The target was a bacterial cupin domain-containing protein with the sequence: MTAKLKYFTTFCVLFVVSCSSMPADTASRCPNWPIRTRSEQQDIHEDWGSLTWLAGTQYGNADGLVLGRVVLKAGMSNPRHRHPKCEEVLYMLKGRIVHSLGNESYTLSAGDTMTIPAGVFHGARCIGDEDADMIVAYSEGIRMFEKESYAPR

The starting design was a minibinder of 65 residues: MVLEVDLNEDQVLDLILPIFKEIIKRGLDPTKPVIVITEDYVYTAYQDHEGNVVVIKVLREDALR

Here is the predicted structure of the unmutated complex.
């Protein structure tokens, strides 16, 4: 069964990929395309802060990137993770963070940008008395995500 | 969806990405796992509550008994 499923699965994947190479129809676009309004955006609240996804494949306004806004509460951290298959750039709007990148760490302030290469483990901690506020961009329309605790040695 | 393939990790990730794009564009449920089984590993991928496509990699022997 597994060998036959392997060939069948390969055929189905190629068919799916072929279909997905066709231009997206208007049914996959956000309601006010090419504008996605603030009222269409949902804030995702976490214990450490919040995420608001501004653009991406699942939001109907971009297939080649994800754009988001991240708020880290003062003193809080997000889990270390990596994004296979996409590069990330963040842009600091407010506050200060210590951001890990592999075995290195960097302090960022408002106006700074940081590049996070695909596949490199990273995480951020907000330092000082103010929440950190930043824009994040990913070079793919779907944000793949792997927590460090799940990665095999 | 459960797929058994003869692929390395980079190829598995290249496979997962367009599957999730198609799931999303067709209005299917991306929170349902896609499981990719290779010779050495089982990869489980699904969209979490933050909108990520989370990928979990486990040794095949640990996942399949």
């Amino acid at each position: 069964m597994t060998a036959k499923l392997k060939y069948f699965t390969t055929f189905c994947v190629l068919f799916v990929v072929s279909c997905s190479s066709m231009p997206a129809d208007t049914a996959s676009r956000c309601p006010n395309w090419p504008i996605r309004t603030r009222s269409e955006q949902q804030d995702i609240h976490e214990d450490w802060g919040s995420l608001t996804w501004l653009a991406g494949t699942q939001y109907g306004n971009a297939d080649g990137l994800v754009l988001g806004r991240v708020v880290l509460k003062a003193g809080m951290s997000n889990p270390r993770h990596r994004h296979p298959k996409c590069e990330e750039v963040l842009y600091m709007l407010k506050g200060r963070i210590v951001h890990s990148l592999g075995n290195e760490s960097y302090t960022l302030s408002a106006g700074d940008t940081m590049t996070i290469p695909a596949g490199v483990f990273h995480g951020a901690r907000c330092i000082g008395d103010e929440d950190a506020d930043m824009i994040v961009a990913y070079s793919e329309g779907i944000r793949m995500f792997e927590k460090e605790s799940y990665a095999p040695r | 969806m459960v797929l058994e393939v003869d692929l390395n990790e980079d190829q598995v990730l290249d496979l997962i990405l367009p599957i999730f794009k198609e799931i999303i564009k067709r209005g299917l449920d991306p929170t349902k796992p896609v499981i990719v089984i290779t010779e050495d590993y089982v990869y489980t991928a699904y969209q979490d509550h933050e909108g990520n496509v989370v990928v979990i990699k486990v040794l095949r022997e640990d996942a399949l008994r």

The site centred on a target loop running from Glu140 to Glu146. The binder's fourth strand paired with the backbone of target Arg143 and Phe145, while its first helix covered target Ile142 and Met144, flanked by salt bridges to target Lys85 and Asp63. All structures and binding outcomes described here were computed, and none was measured experimentally. Each round mutated the best binder so far, termed the baseline.

Round 1 combined Leu17Tyr, at a helix position resting against target Glu140 and Ile142, with Gln47Thr, at a third-strand position hydrogen-bonded to target Gln58. The pair was predicted to destabilize the complex. Tyr17 formed a hydrogen bond to Glu140, but Thr47 scarcely reached Gln58 and binder Lys21 lost its salt bridge to Glu140. Neither mutation could be blamed individually.

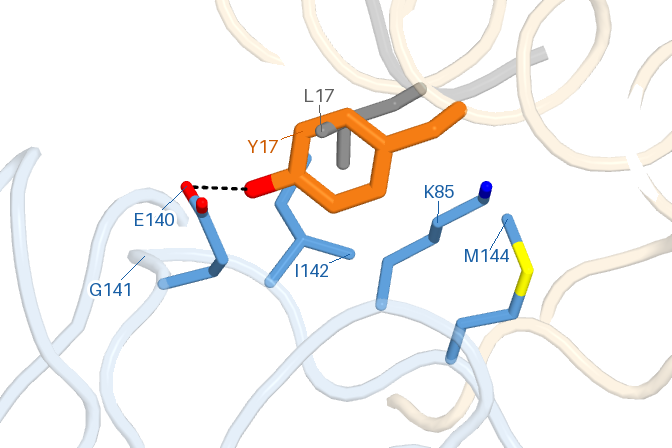
Leu17Tyr is shown with the old side chain in gray, the new one in orange, and target residues including Glu140, Ile142 and Met144 in blue. Only one of the repeated predictions is pictured each time, with dashes for its possible hydrogen bonds; the text counts only contacts that most of the models share.

Round 2 made Tyr41Trp and Gln47Val in the third strand, where the tyrosine grazed target Pro152 and the glutamine bonded to target Gln58. The modelled interface was essentially as good as before, and the baseline stood. Trp41 found no lasting partner and Val47 only brushed Gln58, suggesting that the hydrogen bond there was dispensable.

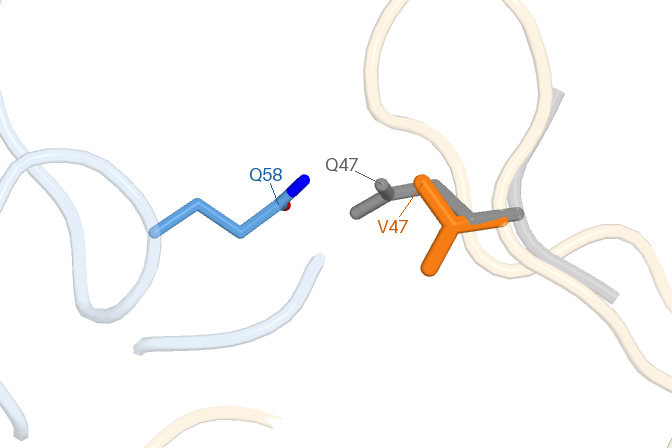
Gln47Val is shown beside target Gln58.

Round 3 introduced Leu13Tyr, Leu17Tyr and Gln47Leu. In the helix, Leu13 had lain against target Pro84, Lys85 and Met144, and Leu17 against Glu140 and Ile142, while Gln47 held its bond to Gln58. The combination was computed to be favorable and became the baseline. Tyr13 kept the leucine's packing and added hydrogen bonds to target Arg82 and Glu146, Tyr17 bonded to Glu140, and Leu47 rested on Gln58. Tyrosine's ring and hydroxyl plausibly suited a nonpolar patch with a charged rim, offsetting the salt bridges lost by binder Asp10 and Lys21.

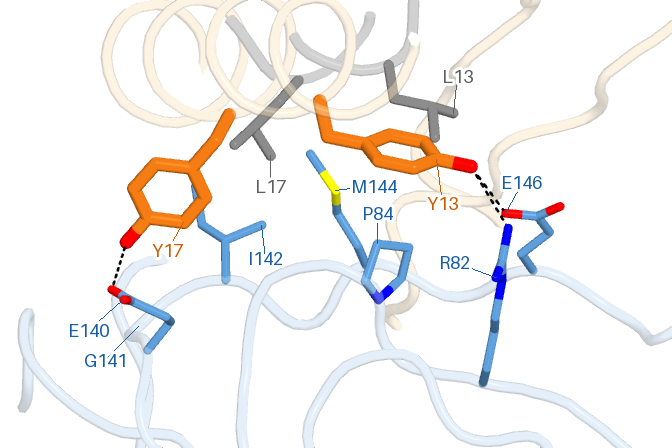
Leu13Tyr and Leu17Tyr are shown among target Arg82, Pro84, Glu140, Ile142, Met144 and Glu146.

Round 4 brought together Glu4Gln, Tyr17Asn and Gly51Asn. Glu4, in the first strand, grazed target Lys6 and Thr9; Tyr17 engaged target Glu140 and Ile142; and Gly51, in the fourth strand, lay near target Trp53, Gln58 and Tyr59. The modelled interface deteriorated sharply. The binder could no longer be placed reliably, leaving no contacts from which to apportion the loss.

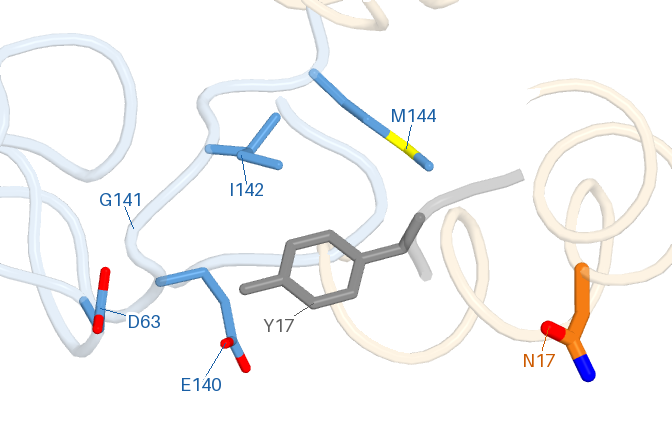
Tyr17Asn is overlaid on the baseline pose near target Glu140, Ile142 and Met144.

In round 5, Tyr17Leu and Leu47Gln reverted the residues touching target Glu140, Ile142 and Gln58. The computed effect was neutral, and the baseline was retained. Leu17 packed against target Glu140, Ile142 and Met144, Gln47 regained its hydrogen bond, and both lost salt bridges returned. Because this variant differed from the starting design only by Leu13Tyr, that mutation appeared sufficient for the gain in round 3.

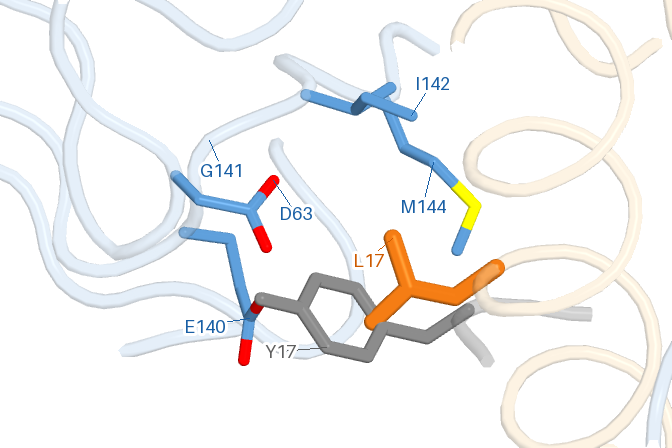
Tyr17Leu is shown with target Asp63, Glu140, Ile142 and Met144.

Round 6 tested Arg26Asn, at a helix position that leaned on target Ser20. It was predicted to destabilize the complex greatly. Asn26 made no persistent contact, the binder shifted, and its Lys57 left target Pro152. The shorter, uncharged side chain probably could not span the gap that arginine had bridged.

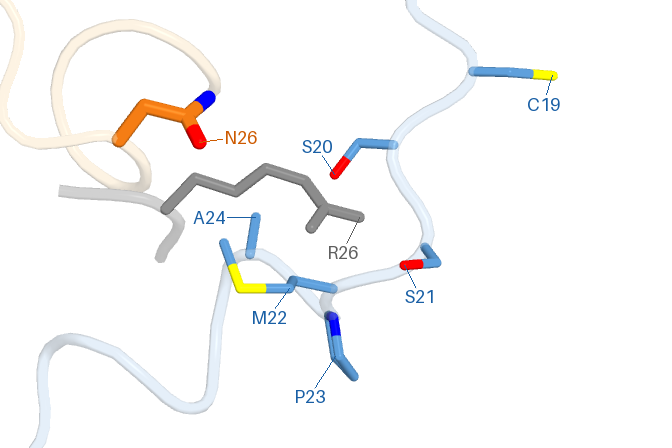
Arg26Asn is shown beside the target segment from Cys19 to Ala24.

Round 7 paired Tyr13Leu with Leu59Pro. The tyrosine was bonded to target Arg82 and Glu146, whereas Leu59, in the fourth strand, only skimmed target Arg153. The result was computed to be unfavorable. Leu13 preserved the packing without the hydrogen bonds, Pro59 had no stable contact, and the binder moved. The missing hydroxyl was a likely cause, although proline, which lacks a backbone amide hydrogen, may also have disturbed the strand.

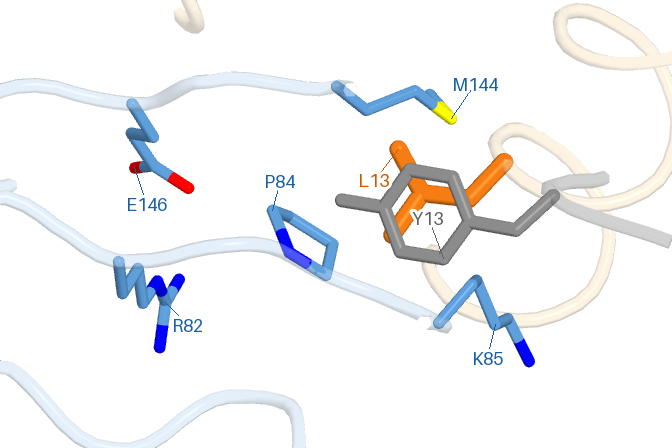
Tyr13Leu is shown with target Arg82, Pro84, Lys85, Met144 and Glu146.

Round 8 altered the helix with Val12Ala and Phe20Met. Val12 had no regular target partner, and Phe20 lightly touched target Ile142. The modelled interface improved, and both mutations were carried forward. The new residues made no more contact than the old, but the binder repositioned, gaining a salt bridge from its Lys21 to target Asp63 and losing some packing elsewhere. The smaller side chains may have let the helix settle differently, though the contacts offered no clear explanation.

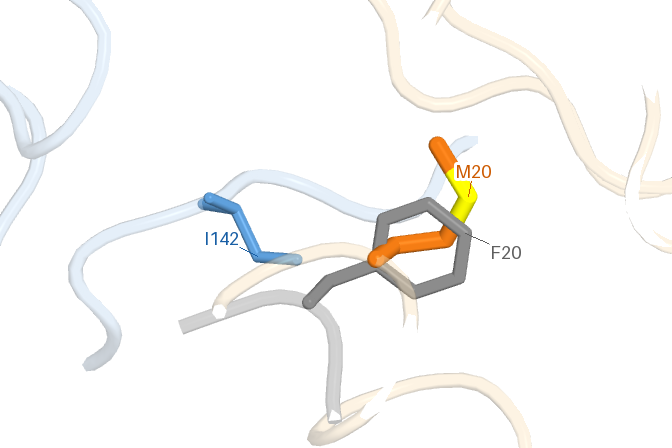
Phe20Met is shown next to target Ile142.

In round 9, Tyr43Phe removed a hydroxyl from a third-strand residue with no sustained target contact. The mutation was predicted to stabilize the complex and joined the baseline. Phe43 also stayed off the interface, but the hydrogen bond from binder Tyr13 to target Arg82 was re-established. The benefit was presumably indirect, perhaps arising from packing within the binder.

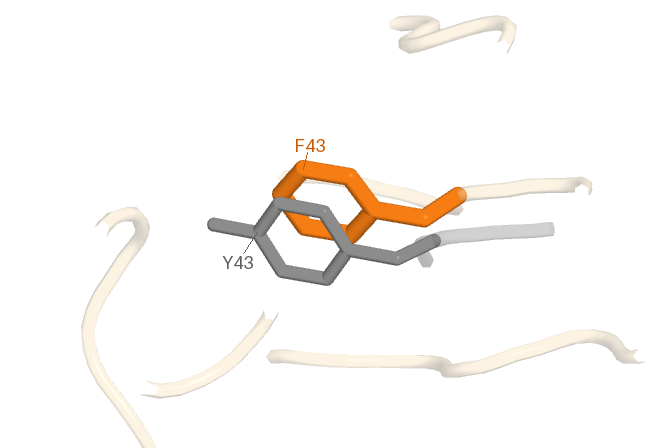
Tyr43Phe is shown with no target residue near enough to draw.

Round 10 applied Tyr13Leu alone, replacing the partner of target Arg82 and Glu146. The modelled interface deteriorated. Leu13 still lay against target Pro84 and Met144, but the hydrogen bonds and the packing on target Lys85 disappeared, and the pose changed. Together with round 5, this implied that tyrosine's reach and polar tip supplied something that nonpolar contact alone did not.

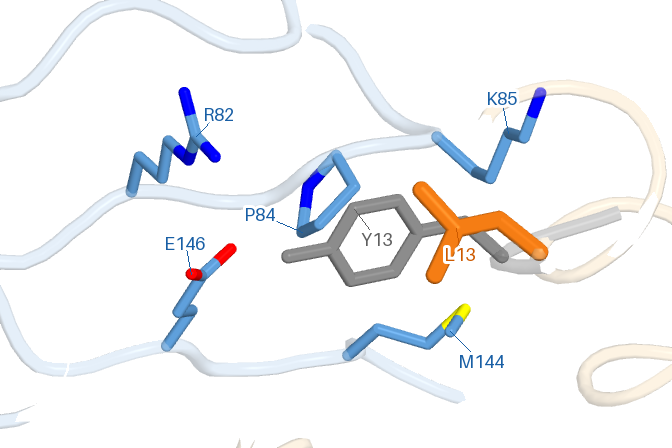
Tyr13Leu is shown amid target Arg82, Pro84, Lys85, Met144 and Glu146.

Round 11 made Gly51Asn, where the glycine lay just within reach of target Trp53, Gln58, Tyr59 and Arg143. This was computed to be highly unfavorable, and no dependable binding pose emerged. The position may have lacked room for a side chain or required a backbone shape that favors glycine. This mutation alone could have accounted for the result of round 4.

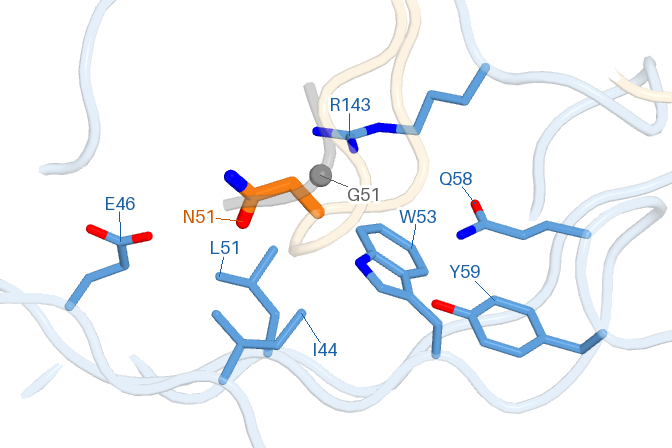
Gly51Asn is shown with target residues including Trp53, Gln58, Tyr59 and Arg143.

Round 12 combined Asp10Glu, at a helix position grazing target Lys85, with Tyr17Leu, at the residue bonded to target Glu140. Predicted stability hardly changed, and neither was adopted. The longer Glu10 formed a salt bridge with Lys85, while Leu17 kept the packing on target Glu140, Ile142 and Met144. As in round 5, the hydroxyl at position 17 seemed optional, although the new salt bridge may have compensated for it.

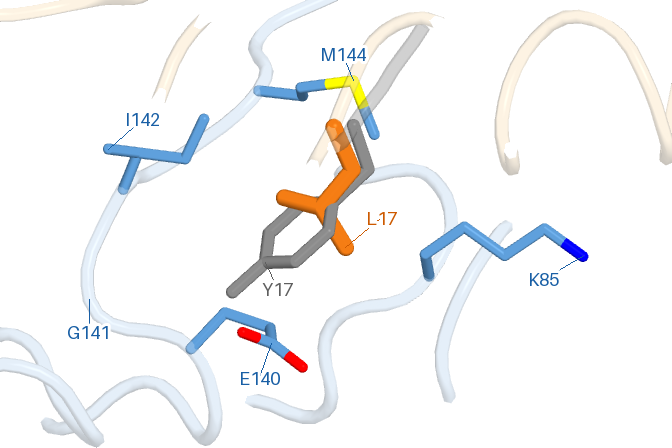
Tyr17Leu is shown with target Lys85, Glu140, Ile142 and Met144.

Round 13 comprised Tyr13Ser, Arg26Val and Val55His. Tyr13 linked target Arg82 and Glu146, Arg26 now only brushed target Ser20 and Met22, and Val55, in the fourth strand, covered target Met144 and paired with the Phe145 backbone. Severe destabilization of the complex was predicted, with the binder's placement left uncertain. Shrinking one neighbor of Met144 and making another polar may have undone the packing there, but the three effects could not be separated.

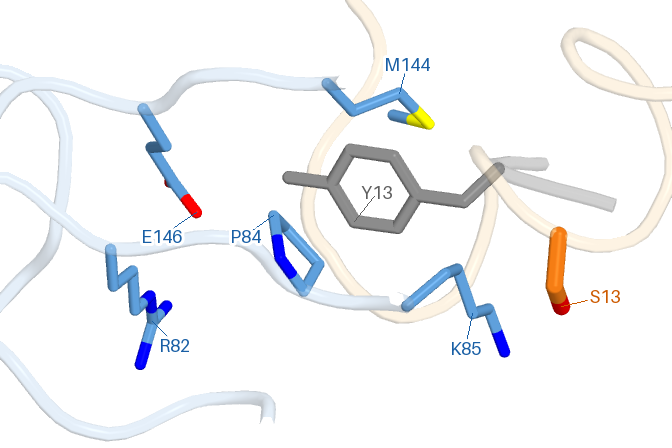
Tyr13Ser is shown with target Arg82, Pro84, Lys85, Met144 and Glu146.

Round 14 placed Val53Ser and Leu59Pro in the fourth strand. Val53 sat against target Ile142 and Met144 and made backbone hydrogen bonds to target Arg143 and Phe145, while Leu59 had no consistent partner. The pair was computed to be unfavorable. Ser53 retained the backbone bonds but lost the packing, and Pro59 remained unengaged. Strand pairing therefore seemed to benefit from a nonpolar side chain, although proline may have shared responsibility.

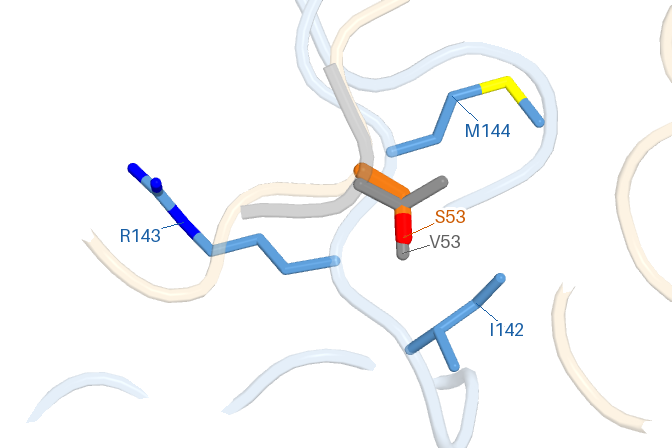
Val53Ser is shown against target Ile142, Arg143 and Met144.

Round 15 introduced Met1Phe, at a first-strand residue without lasting target contact, and Arg26His, at the residue skimming target Ser20 and Met22. The modelled interface deteriorated. Neither new side chain held on to the target. This agreed with the preference for arginine suggested by round 6, but such faint contacts explained little, and an effect of Phe1 could not be excluded.

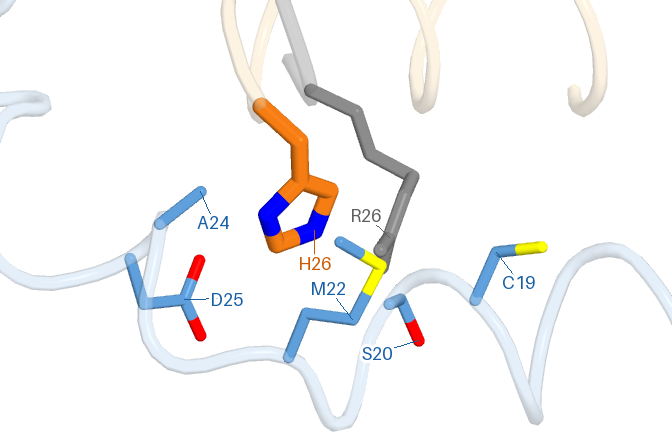
Arg26His is shown near target Cys19, Ser20, Met22, Ala24 and Asp25.

Round 16 joined Glu9His, Val53Met and Leu59Arg. Glu9, in the helix, formed a salt bridge with target Arg82, Val53 lay on target Ile142 and Met144, and Leu59 had no stable contact. Together they were predicted to destabilize the complex markedly. His9 lost the salt bridge, Met53 kept the valine's packing and backbone bonds, and Arg59 found no partner. The lost charge pair was the most visible candidate, though methionine also favors strands less than valine does.

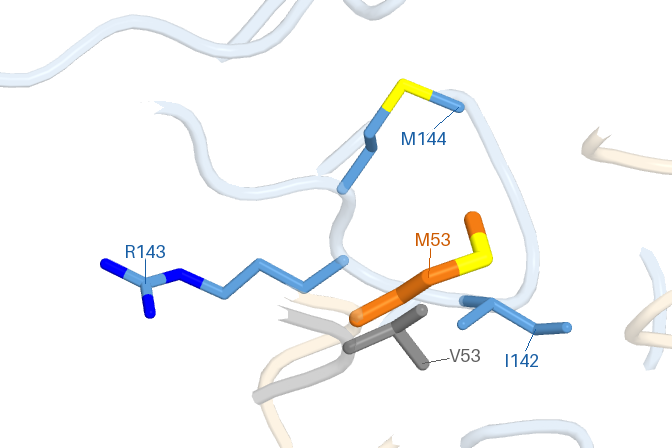
Val53Met is shown with target Ile142, Arg143 and Met144.

Round 17 tested Ile24Lys, at a helix residue nestled against target Thr57 and Gln58. It was computed to be strongly unfavorable, and the binder had no trustworthy pose. A likely reason was the cost of partly burying a charge where a nonpolar side chain had fitted.

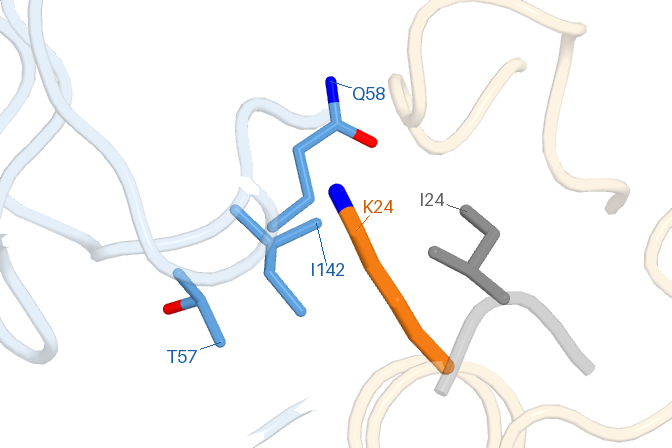
Ile24Lys is shown beside target Thr57, Gln58 and Ile142.

The best design was thus the baseline established in round 9, carrying Val12Ala, Leu13Tyr, Leu17Tyr, Phe20Met, Tyr43Phe and Gln47Leu. Its interface was modelled with confidence and was predicted to be far more favorable than that of the starting design.

Its sequence was: MVLEVDLNEDQAYDLIYPIMKEIIKRGLDPTKPVIVITEDYVFTAYLDHEGNVVVIKVLREDALR

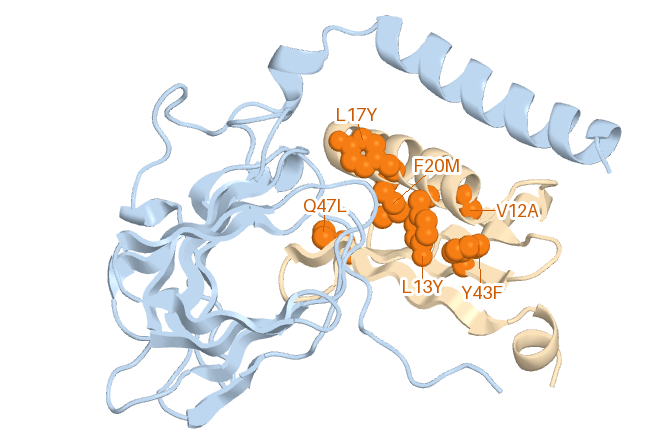
The whole final complex is shown with the target in pale blue, the binder in pale orange, and side chains that differ from the start as orange spheres.

Overall, the predictions favored a binder that paired a strand with the backbone of target Arg143 and Phe145 and covered target Ile142 and Met144 with nonpolar side chains, as binder Val53 and Val55 did. On the binder's helix, the clearest preference was for tyrosine at position 13, which joined packing to hydrogen bonds with target Arg82 and Glu146. Position 17 accepted leucine or tyrosine, and position 47 did not need a hydrogen bond. The models also favored keeping the binder's nonpolar Ile24, long Arg26, minimal Gly51 and, less certainly, acidic Glu9, with phenylalanine at position 43 away from the interface. They weighed against shortening Tyr13 or Arg26, placing lysine at position 24, and putting asparagine in place of Gly51. Polar residues at positions 53 and 55 and proline at 59 also appeared best avoided, although these were tested only alongside other mutations.